User: What is the target?

Reply: It is a DUF6898 domain-containing protein from Rhodospirillaceae, possibly just one domain of it.

User: Here is its sequence: MGTHQGNRPMTAKSSMPSRPREVLYEIRQSGAYMRVAAIDAETGIEAVMVGPASASLTTLQHNAARKLAFILSRNETPGR

And the starting antibody Fv: VH: EVQLVESGGGLVQPGGSLRLSCAASGFTLSDYDMSWVRQAPGKGLEWVSVISSRGRIYYADSVKGRFTISRHNSKNTLYLQMNSLRAEDTAVYYCARDIVNFDVWGQGTTVTVSS VL: DIVMTQSPSFLSASVGDRVTITCRASQGIMNFLAWYQQKPGKAPKLLIYAASYLHSGVPSRFSGSGSGTEFTLTISSLQPEDFATYYCQQSNDNLRITFGQGTKLEIK

Predicted structure:
């Protein structure tokens, strides 16, 4: 089974005793648009970046991750 | 083809409850972030609540603790349970799909909270 | 909350005019800004996403620009069908989405 239809999670970069922060990605093409969600695995907080379907996926992932970092830094907790 | 249809609005007394429904067609609702957005008579747009495609839920401060967003995936329907209604909740309520911000909106359903 | 402030709140212009509407964010939102058009009695319609991309089917006379805290919507040559109220909306904080107060555009 080699078919991919969606996200490819990023591996953790931290090697120290604190739990590594893992960011997961969900990538969906919807018509003319590419939607990339960056998801913090620990909290489930999401940040979404959207662009044209022709946009660089790497750029969208990077920008989604930057947006996620901004959201996580704001001392917010998800409403549950 | 792609369509959202709200229902369940009406006249209700302060302190009362209503449940709004938003039926989706032409797409699978649970694949997208879905929001409720309201508009008081003669006023601007106010975001109310979102349920993300992964099931994360957020509310505006003005409704937190009183409103509950949910969905029923096999019915392809989004809900807003509104409790402890106040006069300032009077508005047209829209459901909206979020692919590129709110790219699809329903026609709205009107909620009037009045003695 | 990120407060979105539009200016002007009210604008009157003639067919063929170039119209500019400004939206200001209370803190940086990068390019996570959308513009909507709403005609009386109708649901809003998405015009611009990510500050500068035209949504499918939107006429090319509409354009958006800006980043950070200052954004503009421009209509290069106003048409009679452009009579509407325009809203900006930030999605930098998808936990707390907020809209500007609106700009009502009247056609002379």
């Amino acid at each position: 089974m080699g078919t991919h239809q969606g996200n490819r999670p990023m591996t953790a970069k931290s090697s120290m005793p604190s739990r590594p922060r893992e960011v997961l990605y969900e990538i969906r093409q919807s018509g003319a648009y590419m939607r990339v969600a960056a998801i913090d695995a620990e909290t489930g907080i999401e940040a979404v970046m959207v662009g044209p379907a022709s946009a660089s996926l790497t750029t969208l992932q990077h920008n989604a991750a930057r947006k996620l970092a901004f959201i996580l830094s704001r001392n917010e907790t998800p409403g549950r | 083809e792609v369509q959202l249809v709200e229902s369940g609005g009406g006249l209700v007394q302060p302190g009362g409850s209503l449940r709004l429904s938003c039926a989706a067609s032409g797409f699978t609702l649970s694949d997208y972030d879905m929001s409720w957005v309201r508009q008081a008579p003669g006023k601007g747009l106010e975001w109310v609540s979102v349920i993300s495609s992964r099931g994360r839920i957020y509310y505006a401060d003005s409704v937190k603790g009183r409103f509950t967003i949910s969905r029923h995936n096999s019915k392809n329907t989004l809900y807003l349970q509104m409790n402890s209604l106040r006069a300032e909740d009077t508005a047209v309520y829209y459901c909206a799909r979020d692919i590129v911000n709110f790219d699809v909106w329903g026609q709205g359903t009107t909620v009037t909270v009045s003695s | 909350d990120i407060v979105m402030t539009q200016s002007p709140s009210f604008l009157s212009a003639s067919v063929g005019d170039r119209v500019t509407i400004t939206c200001r964010a209370s803190q940086g939102i990068m390019n996570f800004l959308a513009w909507y058009q709403q005609k009386p009695g109708k649901a809003p319609k998405l015009l611009i996403y990510a500050a500068s991309y035209l949504h499918s089917g939107v006429p090319s006379r509409f354009s958006g620009s800006g980043s950070g805290t200052e954004f503009t919507l421009t209509i290069s040559s106003l048409q009679p069908e452009d009579f509407a109220t325009y809203y900006c909306q930030q999605s930098n904080d998808n936990l707390r989405i907020t809209f500007g107060q609106g700009t009502k555009l009247e056609i002379k």

Where is the site?

Reply: It spans the target's strands, a helix and the tail ending at Arg80. Structures and binding effects here are all predictions and may be mistaken. Antibody residues are marked heavy or light and numbered sequentially along each chain; unmarked residues are the target's.

User: Light Met30Leu: good idea or bad idea for binding?

Reply: Neither, really; predicted binding holds steady. Neither the starting design nor this variant settles into a reliable pose, so there are no contacts to compare. Methionine stays.

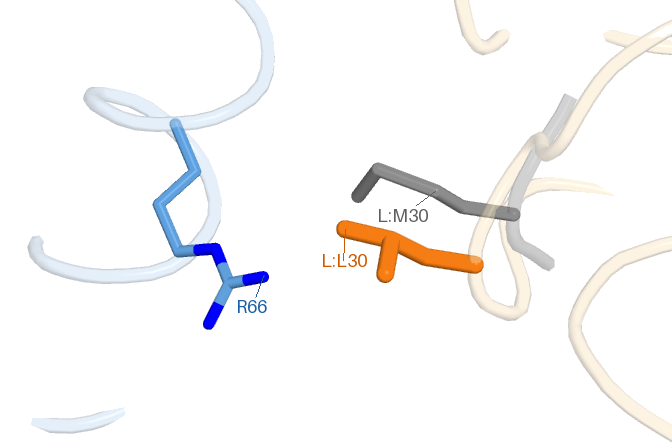
Light Met30Leu near Arg66, with the old side chain gray, the new one orange and target residues blue. Dashes in these pictures mark polar contacts in a single prediction; the text counts only contacts that most of the models share.

User: True or false: heavy Ser53Arg weakens binding.

Reply: False, it is predicted to strengthen binding. A credible pose appears, with this CDR-H2 arginine lying against Glu26, Arg28 and Arg35. Its salt bridge to Glu26 probably outweighs repulsion from the two arginines. This becomes the best design so far.

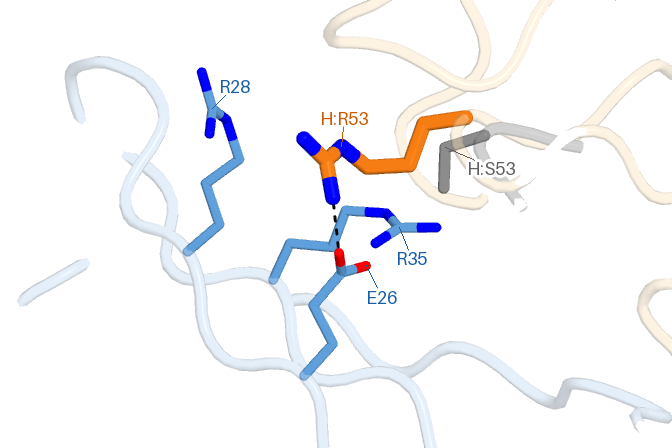
Heavy Ser53Arg with Glu26, Arg28 and Arg35.

User: Does the light Leu95Ile variant hold the target more tightly?

Reply: Seemingly not; its predicted grip loosens. The CDR-L3 leucine rests against Ile71, while isoleucine leaves the pose uncertain. Both are hydrophobic, so branching nearer the backbone may be what fits badly.

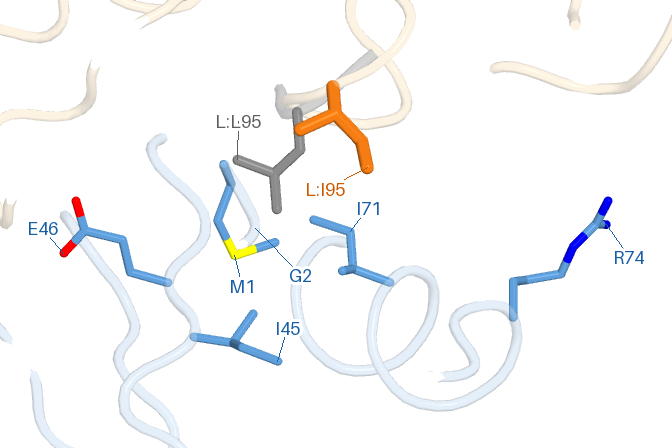
Light Leu95Ile with Ile45, Ile71 and Arg74.

User: Would heavy Tyr58Glu be worth keeping?

Reply: No, predicted binding declines. The CDR-H2 tyrosine only grazes Gly44, Ile45 and Glu46, but glutamate makes no lasting contact. The pose shifts and, despite some new contacts, loses the heavy Asp33 salt bridge to Arg35 and the heavy Ser52 hydrogen bond to Glu46.

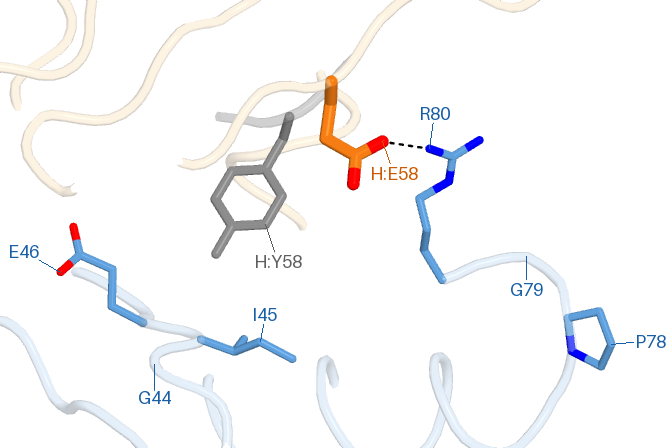
Heavy Tyr58Glu with Gly44, Ile45 and Glu46.

User: Does the antibody bind better with heavy Tyr58Ser?

Reply: No, it is predicted to bind worse. Serine also loses touch with the target, and the same two bonds go. Since a neutral replacement suffers too, the missing ring is a likelier cause than charge.

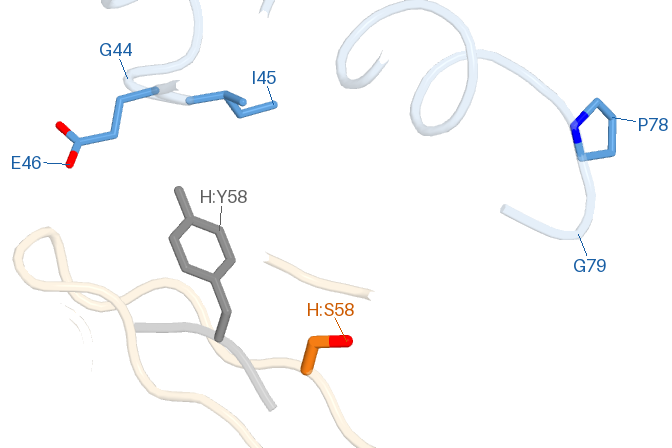
Heavy Tyr58Ser with Gly44, Ile45 and Glu46.

User: Should the variant with heavy Asp31Gly, heavy Arg53Gln and light Leu95Asn bind worse than the best design so far?

Reply: Yes, worse in the prediction. Heavy 31 loses its salt bridge to Arg28, heavy 53 trades its Glu26 bridge for a hydrogen bond to Arg28, and light 95 now only brushes Ile71. Any of these could contribute.

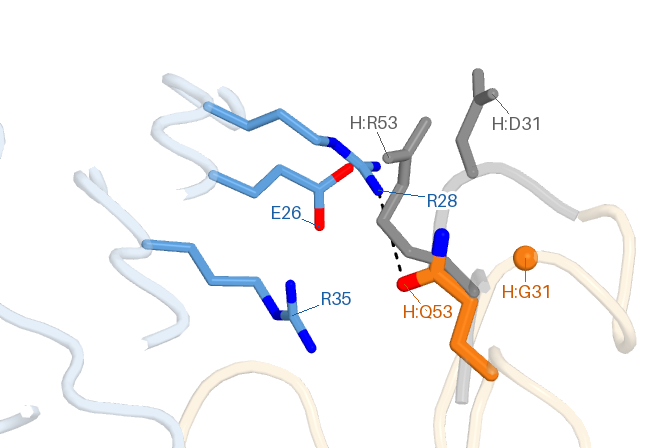
Heavy Arg53Gln and Asp31Gly with Glu26, Arg28 and Arg35.

User: Light Met30Asp: good idea or bad?

Reply: Bad idea; predicted binding drops. The CDR-L1 aspartate keeps methionine's contact with Arg66 and adds a salt bridge, but heavy Arg53 loses its packing against Glu26 and heavy Arg56 its hydrogen bond to the Thr43 backbone. The new charge pair apparently does not compensate.

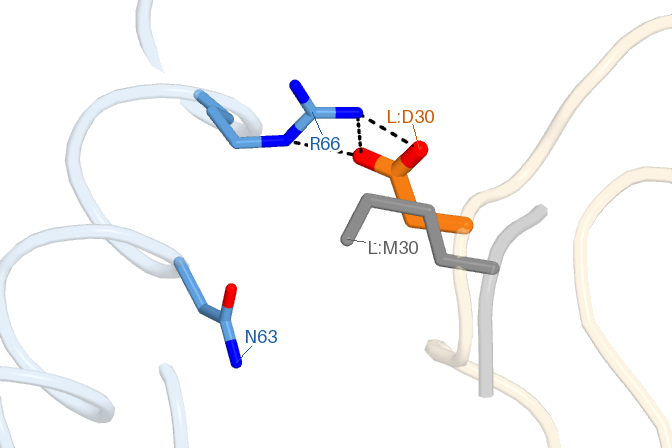
Light Met30Asp with Asn63 and Arg66.

User: True or false: heavy Asp33Lys, Ser52Gly and Arg53Gln together weaken binding.

Reply: True, predicted binding is far weaker, with no dependable pose. The original residues bond to Arg35, Glu46 and Glu26, respectively. Lysine may also repel Arg35, but the three effects cannot be separated.

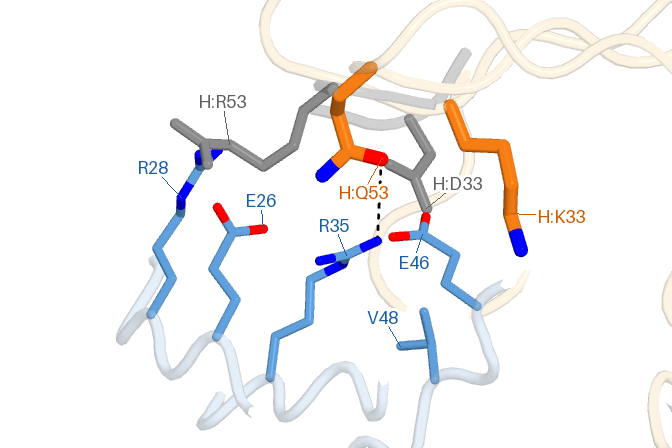
Heavy Arg53Gln and Asp33Lys with Glu26, Arg35 and Glu46.

User: Does light Asp93His tighten the hold?

Reply: Seemingly not; the predicted grip loosens greatly and the pose becomes unreliable. This CDR-L3 aspartate lies against Phe70 and forms a salt bridge with Arg74. Histidine lacks the negative charge, which suggests that this pairing is an anchor.

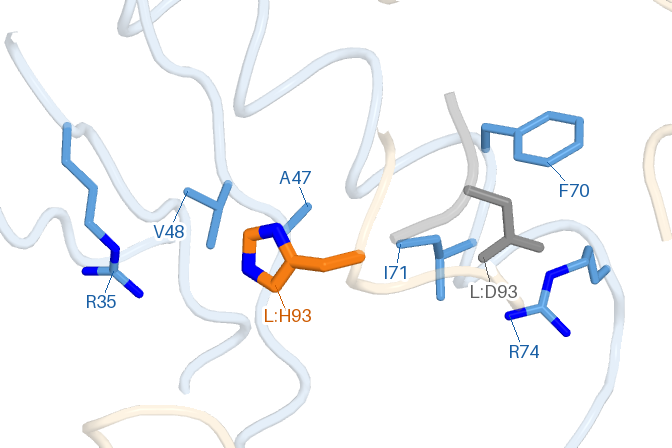
Light Asp93His, overlaid on the earlier design's pose, with Phe70 and Arg74.

User: Would light Met30Leu, Asn92Leu and Ile97Tyr be worth adopting together?

Reply: Yes, predicted binding improves, and all three carry forward. Light 92 goes from skimming Lys67 and Phe70 to nestling against them, as suits a hydrophobic side chain. Light 30 still meets Arg66, and light 97 still has no steady partner. Light Tyr53 gains contact with Gly51, while the heavy chain's Asp33–Arg35 and Ser52–Glu46 bonds go. No single mutation can be credited.

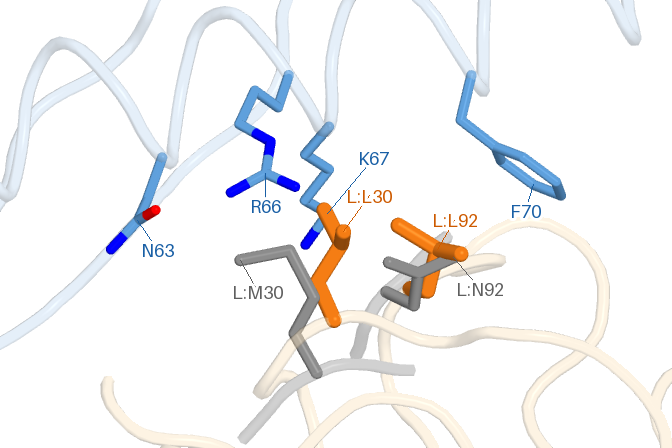
Light Asn92Leu and Met30Leu with Arg66, Lys67 and Phe70.

User: Does it bind better with heavy Arg54Gln?

Reply: No, it is expected to bind about the same. A hydrogen bond to Glu46 replaces this CDR-H2 residue's salt bridge, so a neutral polar partner seems sufficient. Arginine stays.

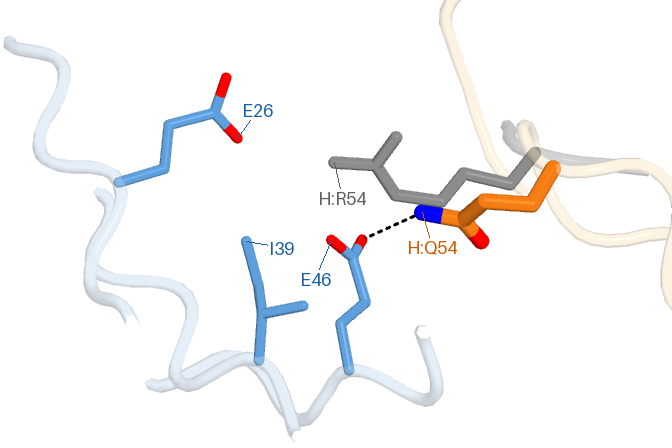
Heavy Arg54Gln with Glu26, Ile39 and Glu46.

User: Should light Leu92Asp bind worse than the best design so far?

Reply: Yes, far worse in the prediction, with no trustworthy pose. Lys67 might look like a partner for aspartate, but leucine's fit suggests that the lysine's carbon chain and Phe70 form a greasy patch where charge is costly.

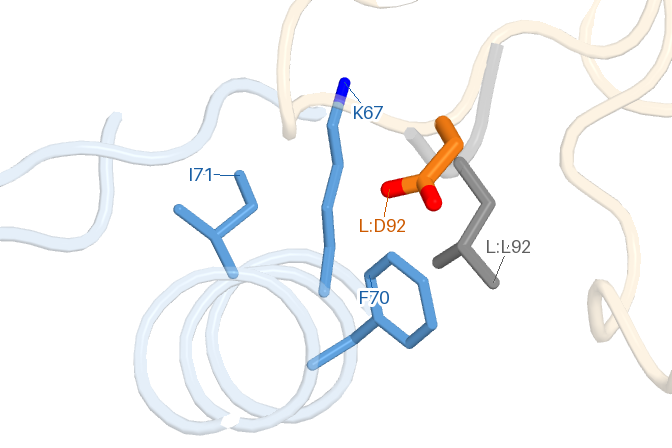
Light Leu92Asp, overlaid on the earlier design's pose, with Lys67, Phe70 and Ile71.

User: Light Asn31Val: good idea or bad?

Reply: Good idea; predicted affinity rises, and valine is kept. Both residues at this CDR-L1 position only graze Met49 and Asn63, so local contacts do not explain the gain. Elsewhere, light Arg96 no longer crowds Arg74, which may ease repulsion.

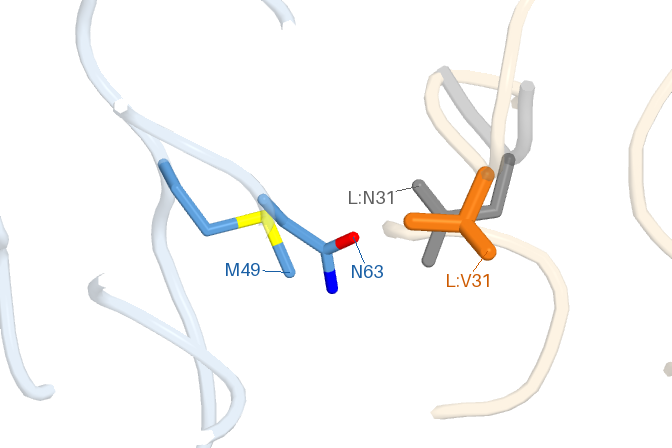
Light Asn31Val with Met49 and Asn63.

User: True or false: heavy Ser52Val, heavy Asp103Tyr and light Tyr49Leu together weaken binding.

Reply: True, predicted binding weakens, and the pose moves. Heavy 52 leaves Arg80, and heavy 103 loses its faint contact with Tyr33. At framework position light 49, leucine retains Tyr33 and Val50 but misses Gly51 and Pro52. The blame cannot be assigned to one mutation.

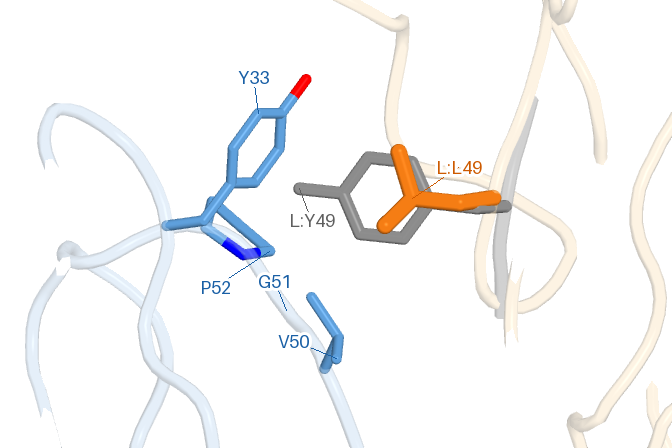
Light Tyr49Leu with Tyr33, Val50, Gly51 and Pro52.

User: Does light Asn94Asp hold the target more tightly?

Reply: Seemingly yes, in the prediction, so it is kept. The CDR-L3 asparagine hydrogen-bonds to Arg74; aspartate, nearly the same shape, forms salt bridges with both Arg74 and Arg80 and keeps the backbone hydrogen bond to Arg80. Heavy Arg56 and light Tyr97 also gain contacts with Arg80, suggesting a better-held tail.

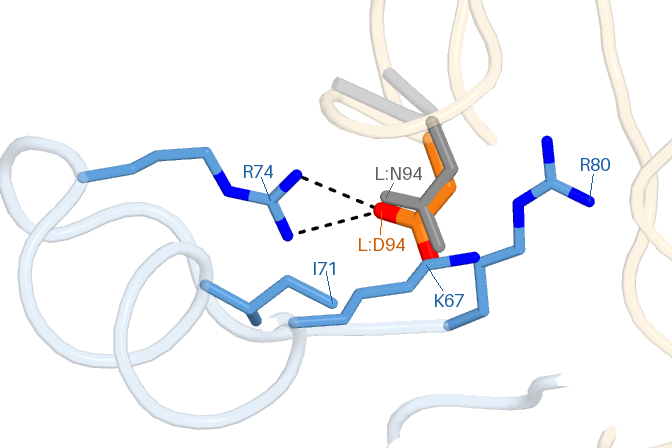
Light Asn94Asp with Arg74 and Arg80.

User: Would light Tyr97Thr be worth keeping?

Reply: Not especially; predicted binding barely changes. The CDR-L3 tyrosine leans on Arg80 and hydrogen-bonds to it, while threonine does neither. Arg80 may have enough other partners. Tyrosine stays.

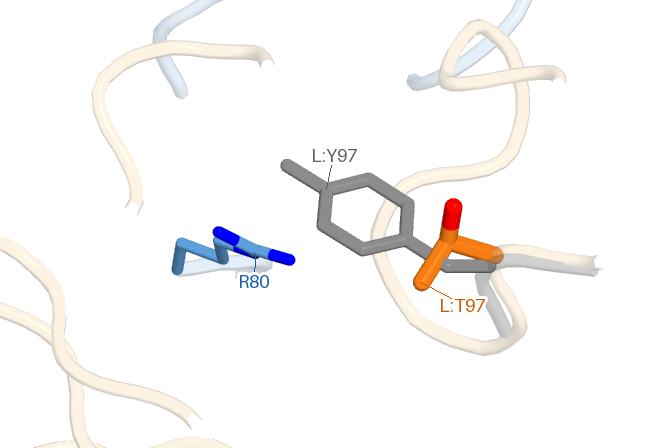
Light Tyr97Thr with Arg80.

User: Does it bind better with light Asp93Glu?

Reply: No, predicted binding is worse. The Arg74 salt bridge survives, and light Asp94 gains one with Lys67, but the Phe70 contact goes, along with backbone hydrogen bonds from heavy Arg54 to Gly44 and heavy Arg56 to Arg80. Length seems to matter as well as charge.

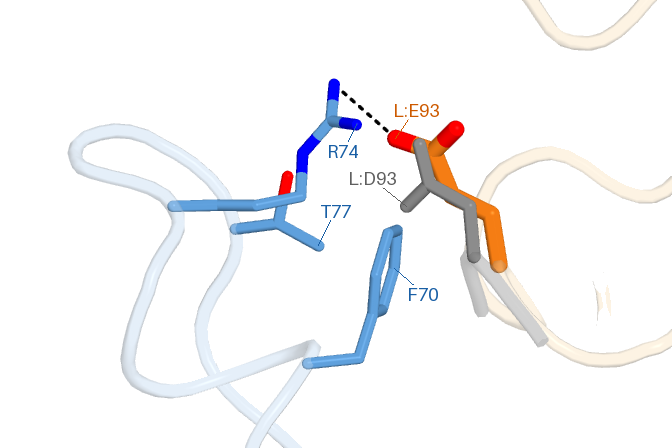
Light Asp93Glu with Phe70, Arg74 and Thr77.

User: Should light Tyr49Phe bind worse than the best design so far?

Reply: No, it is expected to bind about the same. Phenylalanine still covers Val50, Gly51 and Pro52 and adds Tyr33, although some heavy-chain contacts lapse. The hydroxyl appears dispensable, but tyrosine stays.

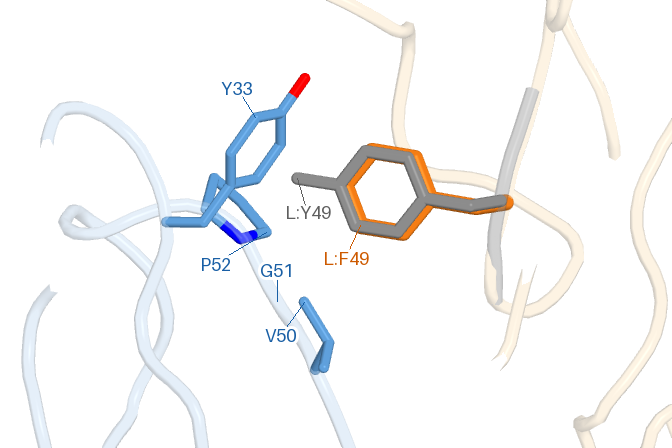
Light Tyr49Phe with Tyr33, Val50, Gly51 and Pro52.

User: Which design is best overall?

Reply: The one with heavy Ser53Arg and light Met30Leu, Asn31Val, Asn92Leu, Asn94Asp and Ile97Tyr. It is predicted to bind far better than the start, with a confidently modelled interface.

Its sequence is: VH: EVQLVESGGGLVQPGGSLRLSCAASGFTLSDYDMSWVRQAPGKGLEWVSVISRRGRIYYADSVKGRFTISRHNSKNTLYLQMNSLRAEDTAVYYCARDIVNFDVWGQGTTVTVSS VL: DIVMTQSPSFLSASVGDRVTITCRASQGILVFLAWYQQKPGKAPKLLIYAASYLHSGVPSRFSGSGSGTEFTLTISSLQPEDFATYYCQQSLDDLRYTFGQGTKLEIK

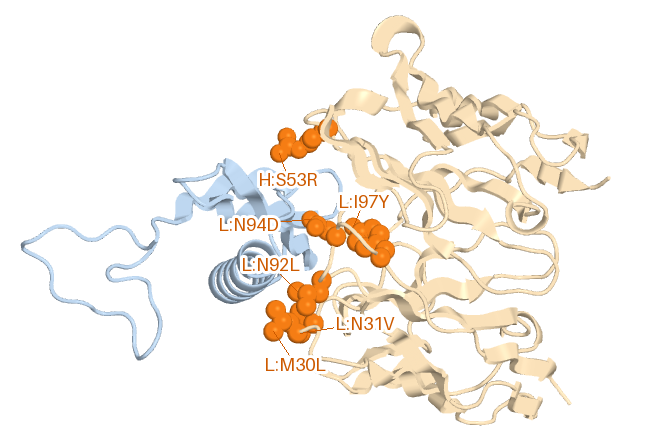
The final complex, with the target pale blue, the antibody pale orange and side chains that differ from the start as orange spheres.

User: What does this target want from a binder?

Reply: The predictions favor short acidic side chains around Arg74 and Arg80: light Asp93 and Asp94 pair with the first, and light Asp94, heavy Asp33 and heavy Asp98 with the second. They favor arginine at heavy 53, facing Glu26 and Glu46, and tyrosine at heavy 58, which ends up hydrogen-bonded to the tail's backbone.

Hydrophobic contacts complete the interface: leucine at light 92 against Lys67 and Phe70, leucine at light 95, and an aromatic ring at light 49 over Val50 to Pro52. Valine is preferred to asparagine at light 31, while heavy 54 and light 97 tolerate some change.

The predictions argue against neutralizing or lengthening light Asp93, putting isoleucine at light 95, or removing the ring at heavy 58. They also disfavor aspartate at light 30 or 92, even though a positive target residue lies beside each.